Interviewer: The target is 2-oxo-4-hydroxy-4-carboxy-5-ureidoimidazoline decarboxylase from Actinokineospora.

Target sequence: MSSLLELLNGADEADAVADLSRCCGSARWARAVVAQRPFRSLGEVDEVSATVLATLDWAEVLPLLDQVPRVRERWPDLGRAELIYEQRVGHPFTLCTAGLGRDEVLALLRHRSGNDRAVERAAAVGELARVVAIRLRGLVLRPTRVECPQWHRRPGGDLPRGR

Starting minibinder: MTDEEKVKKELKKFKRKYPKHFDDNDIKFIVKLFVENYGDADAFIKAIIEYLKKNPNPDKEFLFNLALYLDEKLRR

This is the structural model for those sequences.
């Protein structure tokens, strides 16, 4: 059993909800994921997480999208393209950038700006689920129990390389 | 007439002349783009005309690419 599974399955409910809330700022999501314990694999955790995120209404999703780093933070020359997307689409451009370069991100900005509203909202939720999956794996590096050093990484803003 | 009103008037003409390129929602977006980012209606409209001549067959990405073109052409 992986260290993440041991952490998630073994924590009491309050600690598990607290750990999950550092990965995604939705208490409703965190409680719904905890309710599906025990998990048998990391794939099951990711599937449950994504399924629950897809059940959130848009008003619940919007603040979660704001917690994902803007692509212009990594690629400042994409800032105008990202703002054009936001002006047209009406919500932040959300993308899990693991393994992507600048030109790929610009192509995605261009493509997703032309999606129908429902298609694009679903795409944003899907990318949020991928970001959360990376953050979940980060929990094993910084568990909240008293044995661990103080956390110094900010939740949701620091994604491990190589996801 | 304000610069915003001038842009709205000219965009109504473009919708009639280029009905495949613009629907009502596209016009609203282009007006919003002008109001939020630009102040010279004549330069803005001229740049749109130039882009339309180069791009006679619009696709799903037309409006995004127009906005990028305007940003490059009309940088303050």

Designer: All the structures and binding outcomes here are computed, and none is measured.

Interviewer: The first trial gives the binder N37Y, E61D and F64R. What happens?

Designer: Originally, N37 grazes target R80 and Q87, E61 rests against target R110, and F64 nestles among target A81, I84, L109, R110 and S113. Predicted affinity is lower, and no reliable bound structure emerges. Putting charged arginine into a largely nonpolar patch is a plausible cause, though the mutations aren't separated.

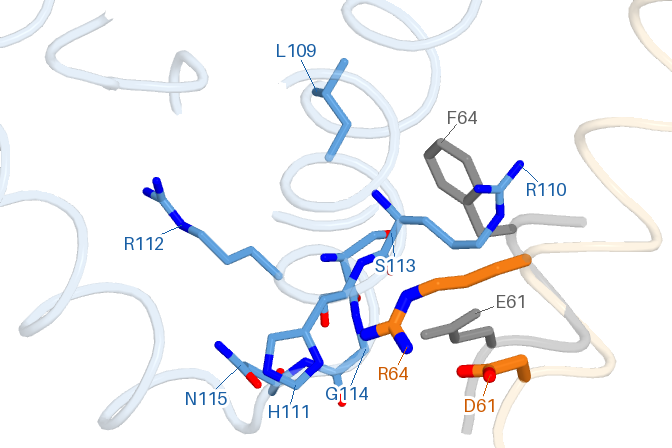
F64R and E61D are overlaid on the earlier pose near target L109, R110 and S113, with old side chains gray, new ones orange and target residues blue. Here and below, any dashes link polar atoms that lie close in one sampled model; the description keeps to bonds found in a majority of the models.

Interviewer: What about E61S with L68F?

Designer: Binder E61 touches target R110, while L68 lies against target A81 and I84. The calculation disfavors the pair and leaves the binder's placement uncertain. Phenylalanine may be too bulky for the leucine's space, but either mutation could be responsible.

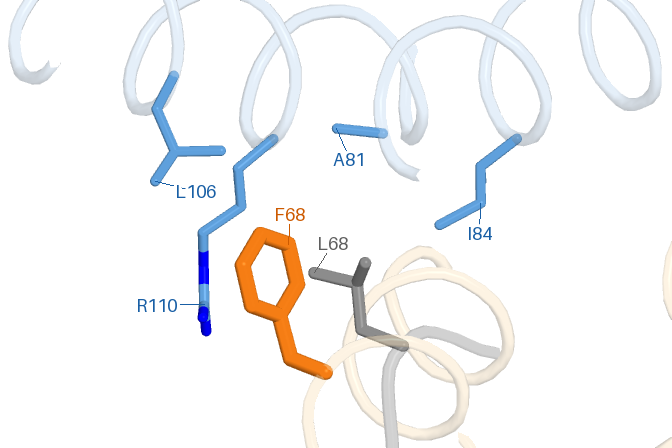
L68F is shown with target A81, I84, L106 and R110.

Interviewer: And E36R, in the binder's second helix?

Designer: E36 hydrogen-bonds to target Q87. The variant is expected to be a weaker binder, and its contacts can't be assigned. Arginine's side chain cannot accept a hydrogen bond as glutamate's does, so that link may be lost.

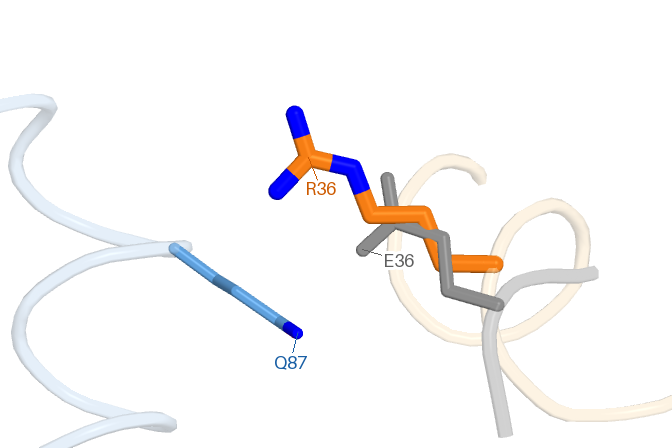
E36R appears beside target Q87.

Interviewer: How does E36V compare with the start?

Designer: It replaces the same partner of target Q87, and predicted affinity is again lower, with no dependable pose. Since valine is neutral, this suggests that the starting design misses the glutamate's polar contact, beyond any effect of arginine's charge.

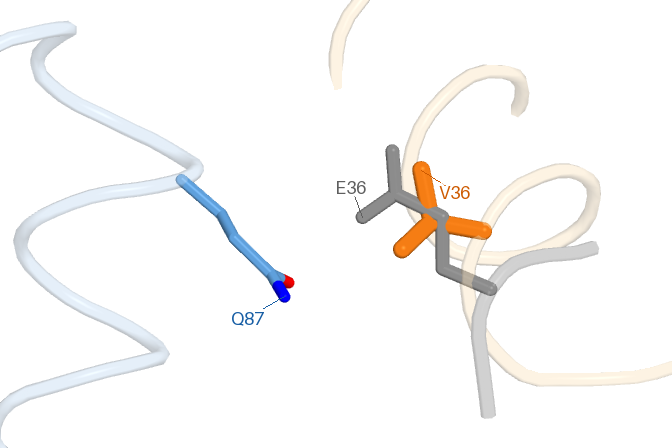
E36V appears beside target Q87.

Interviewer: What do K60M, L63F and N65E do together?

Designer: K60, in a binder loop, touches target G114 and hydrogen-bonds to target N115. In the fourth helix, L63 leans on target R88, and N65 hydrogen-bonds to target R110. This set is disfavored by the calculation, so the starting design remains the current lead. The new geometry is unclear. Methionine lacks lysine's hydrogen-bonding amine, which is one possible cost.

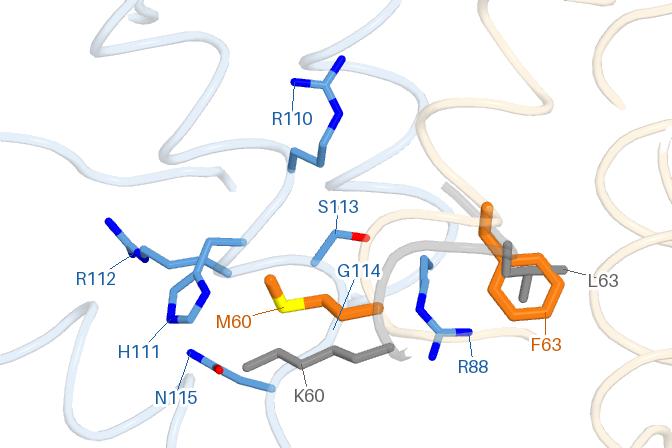
K60M and L63F are overlaid on the earlier pose near target R88, G114 and N115.

Interviewer: What does E61D do alone?

Designer: It shortens the side chain resting on target R110 while keeping its charge. Predicted affinity is lower, and the binder has no trustworthy placement. Aspartate may hold its carboxylate in a less suitable position, so conserving charge is no guarantee.

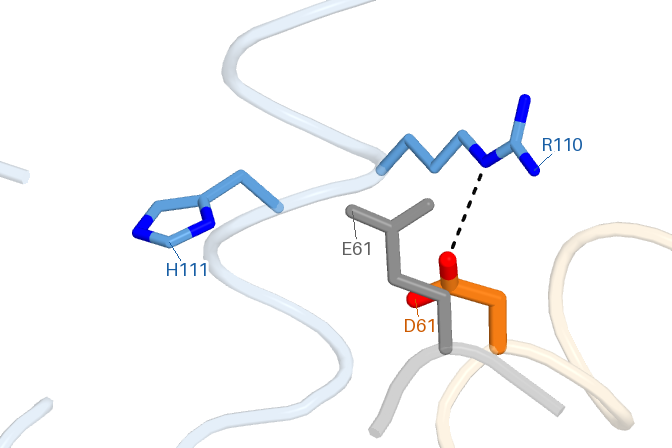
E61D is shown with target R110 and H111.

Interviewer: How about K32D and L33F, in the second helix?

Designer: Both original residues only brush target Q87. The calculation favors this pair, and the variant becomes the current lead. D32 still hardly meets that glutamine, but F33 reaches target I84, and binder E61 gains contact with target H111. The larger ring plausibly covers more hydrophobic surface, although the charge reversal may contribute too.

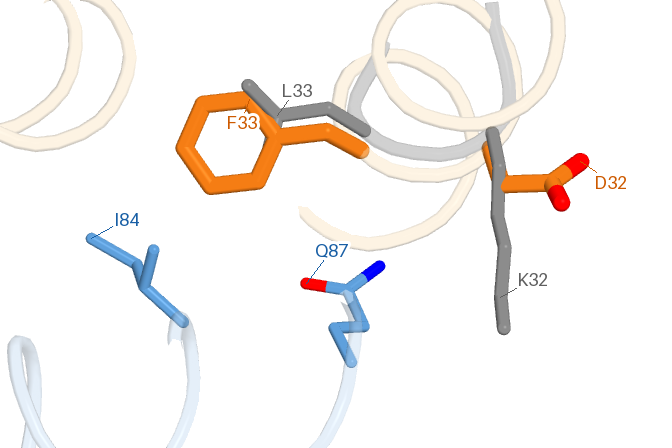
L33F and K32D are shown with target I84 and Q87.

Interviewer: On that background, what comes of D26N, F29I, N37M and N65L?

Designer: In the current lead, D26 skims target R88, and F29 lies across target Q87 and R88. N37 hydrogen-bonds to target R80, and N65 to target R110. The variant is expected to be a far weaker binder, with no credible bound arrangement. Removing an aromatic ring and hydrogen-bonding groups together probably undermines several parts of the interface.

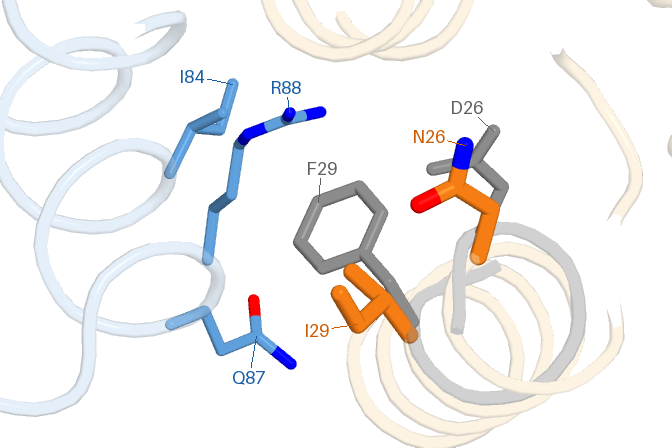
F29I and D26N are overlaid on the earlier pose near target I84, Q87 and R88.

Interviewer: And N25R, E36K, E61S and N65D?

Designer: N25 has no lasting target contact, and E36 now only grazes target Q87. E61 touches target R110 and H111, while N65 hydrogen-bonds to that arginine. Predicted affinity is higher, and all four mutations carry forward. S61 hydrogen-bonds to the backbone of target R110, whose side chain forms salt bridges with binder D65 and D59. K36 scarcely touches target Q87, R25 brings a like charge near target R88, and binder F64 loses contact with target Y85. The network around R110 may outweigh those costs, but no single mutation can take the credit.

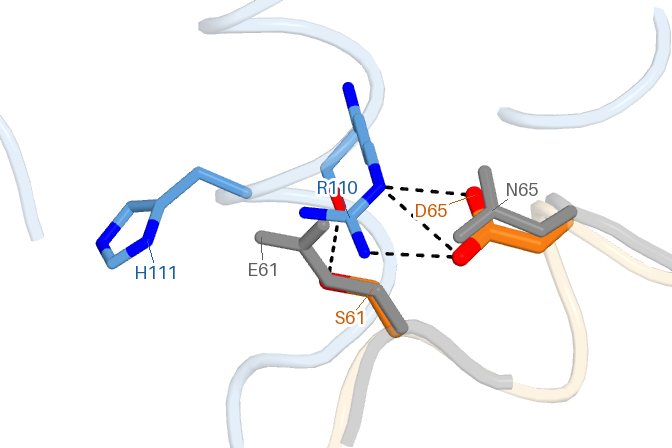
E61S and N65D are shown with target R110 and H111.

Interviewer: What follows from F29I, D59Y, F64I and R75M?

Designer: F29 covers target Q87 and R88, D59 pairs with target R110, and F64 fills the patch around target I84 and L109. R75 touches target R80 despite their shared charge. The calculation strongly disfavors this set and cannot settle on a pose. Isoleucines may be poor substitutes for broad rings, and tyrosine cannot keep the salt bridge.

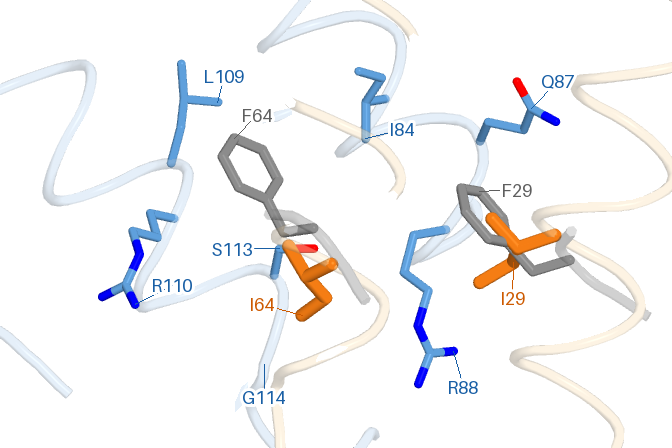
F64I and F29I are overlaid on the earlier pose near target I84, Q87, R88, L109 and R110.

Interviewer: What about I30L alone?

Designer: I30 sits in the second helix without a persistent target contact. The variant is expected to be a stronger binder and becomes the current lead. L30 also stays off the target, but binder R25 gains a hydrogen bond to the backbone of target R88. Leucine generally suits helices better than isoleucine, so it may help indirectly by settling this one.

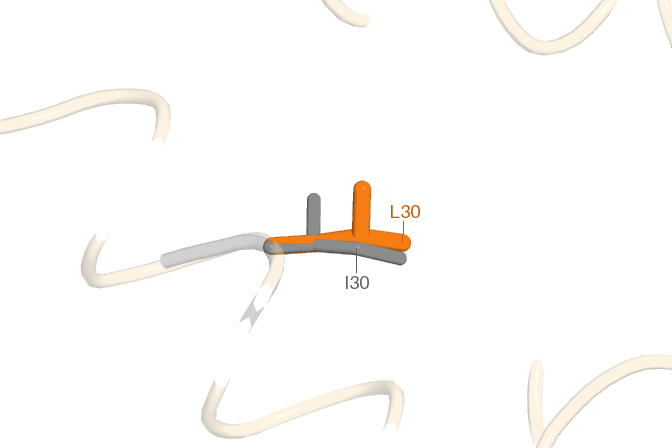
I30L is shown, with no target residue near enough to draw.

Interviewer: How do L70I, R75Y and R76K fare, near the binder's C-terminus?

Designer: L70 and R76 make no regular contact with the target, while R75 sits near the similarly charged target R80. Predicted affinity is higher, so all three are kept. Y75 now rests against that arginine, while I70 and K76 remain off the interface. Exchanging repulsion for aromatic packing is the likeliest reason, though R75Y isn't tested alone.

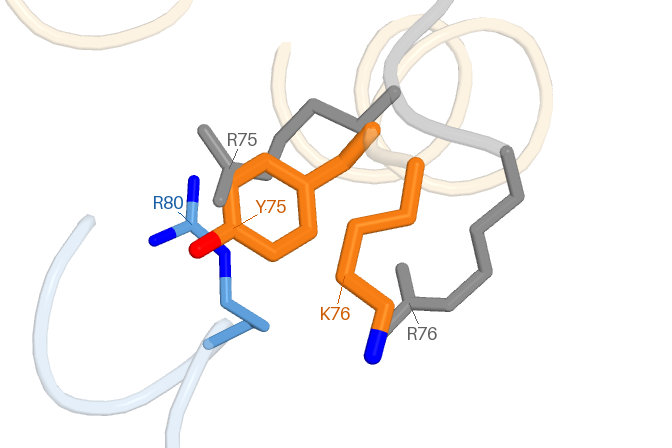
R75Y and R76K are shown with target R80.

Interviewer: What happens with N37Q and L68N?

Designer: N37 hydrogen-bonds to target R80, and L68 covers target A81 and I84. Predicted affinity is far lower, and the new contacts are unresolved. Polar asparagine probably suits that hydrophobic surface poorly, and the longer glutamine could also misplace the hydrogen bond.

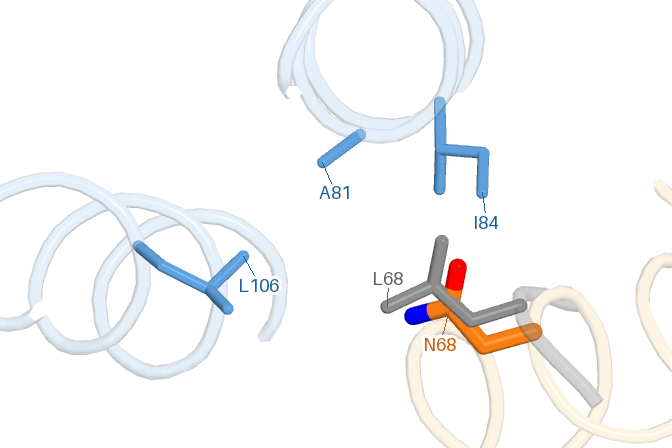
L68N is shown with target A81, I84 and L106.

Interviewer: And Y51F, in the third helix?

Designer: Y51 doesn't consistently touch the target. Predicted affinity is essentially unchanged, and the current lead keeps its tyrosine. F51 stays off the target too, suggesting that the hydroxyl matters little.

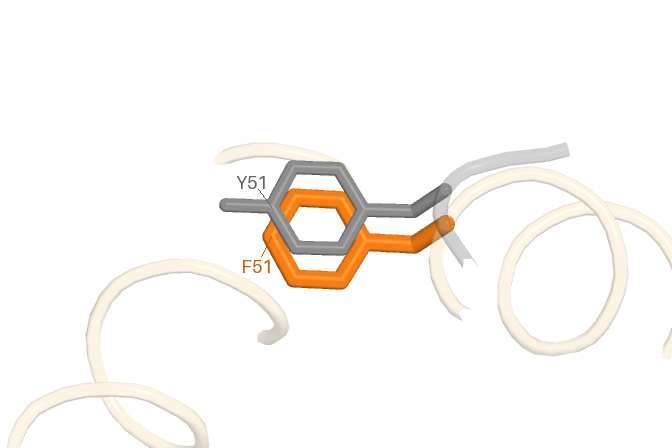
Y51F is shown, with no target residue close enough to include.

Interviewer: What does F34H do in the second helix?

Designer: F34 also lacks a stable target contact. The mutation is disfavored by the calculation and is dropped. H34 gains no such contact, so the interface doesn't explain the result. Perhaps the more polar ring disturbs the binder's own packing.

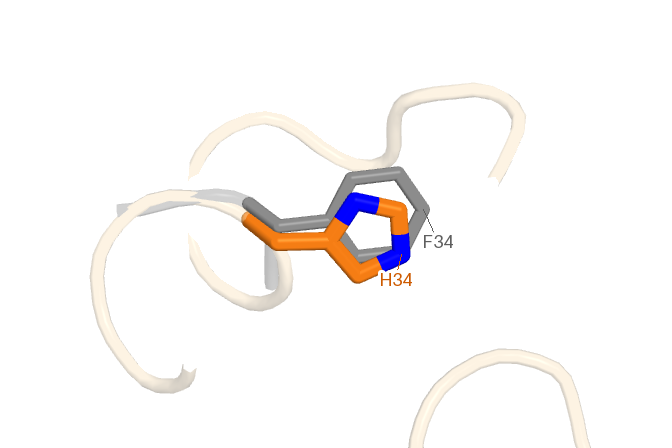
F34H is shown, with no target residue within drawing range.

Interviewer: How about F64Y?

Designer: F64 sits among target A81, I84, L106, L109, R110 and S113. Predicted affinity stays about the same, so phenylalanine is retained. Y64 keeps much of that packing, touches target Y85 and hydrogen-bonds to the backbone of target A81, while binder D71 gains contact with target I84. However, binder F33 loses target Q87, binder A67 loses target I84, and binder D59 loses its salt bridge to target R110. The gains and losses may cancel.

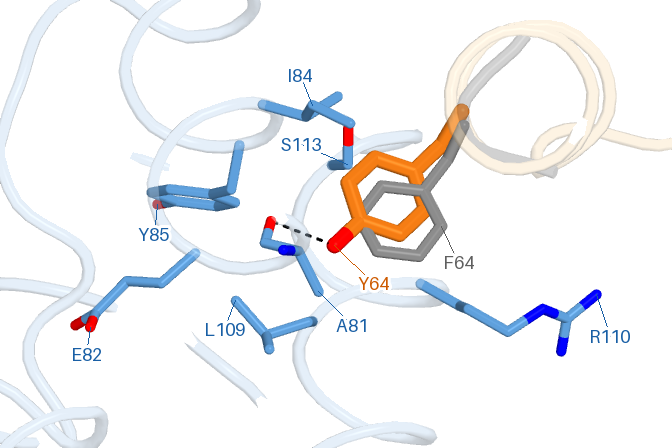
F64Y is shown with target A81, I84, Y85, L109, R110 and S113.

Interviewer: Which design is best overall?

Designer: The one carrying N25R, I30L, K32D, L33F, E36K, E61S, N65D, L70I, R75Y and R76K. It is expected to be a far stronger binder than the start, and its interface is predicted with confidence.

Its sequence is: MTDEEKVKKELKKFKRKYPKHFDDRDIKFLVDFFVKNYGDADAFIKAIIEYLKKNPNPDKSFLFDLALYIDEKLYK

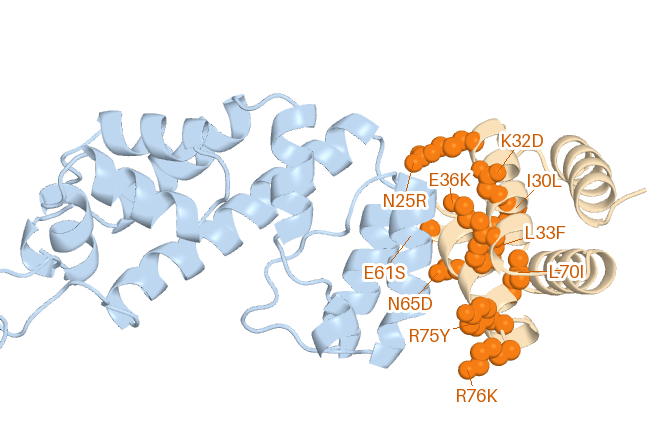
The final complex has the target in pale blue and the binder in pale orange, with side chains that differ from the start as orange spheres.

Interviewer: What does this target want from a binder?

Designer: The predictions favor a hydrophobic center ringed by partners for the target's arginines. Binder F33, F64, A67 and L68 gather around target I84, with either phenylalanine or tyrosine fitting position 64. Binder F29 lays its ring over target Q87 and R88, and L63 adds nonpolar contact with the latter.

At the rim, target R110 takes acidic side chains at binder positions 59 and 65, plus a backbone hydrogen bond from S61. Target R80 meets the amide of N37, the acid of D71 and the ring of Y75. Target R88 pairs with D26 and offers its backbone to R25, while binder K60 hydrogen-bonds to target H111 and N115.

The predictions argue against aspartate at binder position 61 and histidine at 34. Less certainly, since these mutations come in groups, they disfavor losing the rings at 29 and 64, or putting a polar or bulkier residue at 68. They also favor leucine at 30, so residues supporting the interface deserve attention too.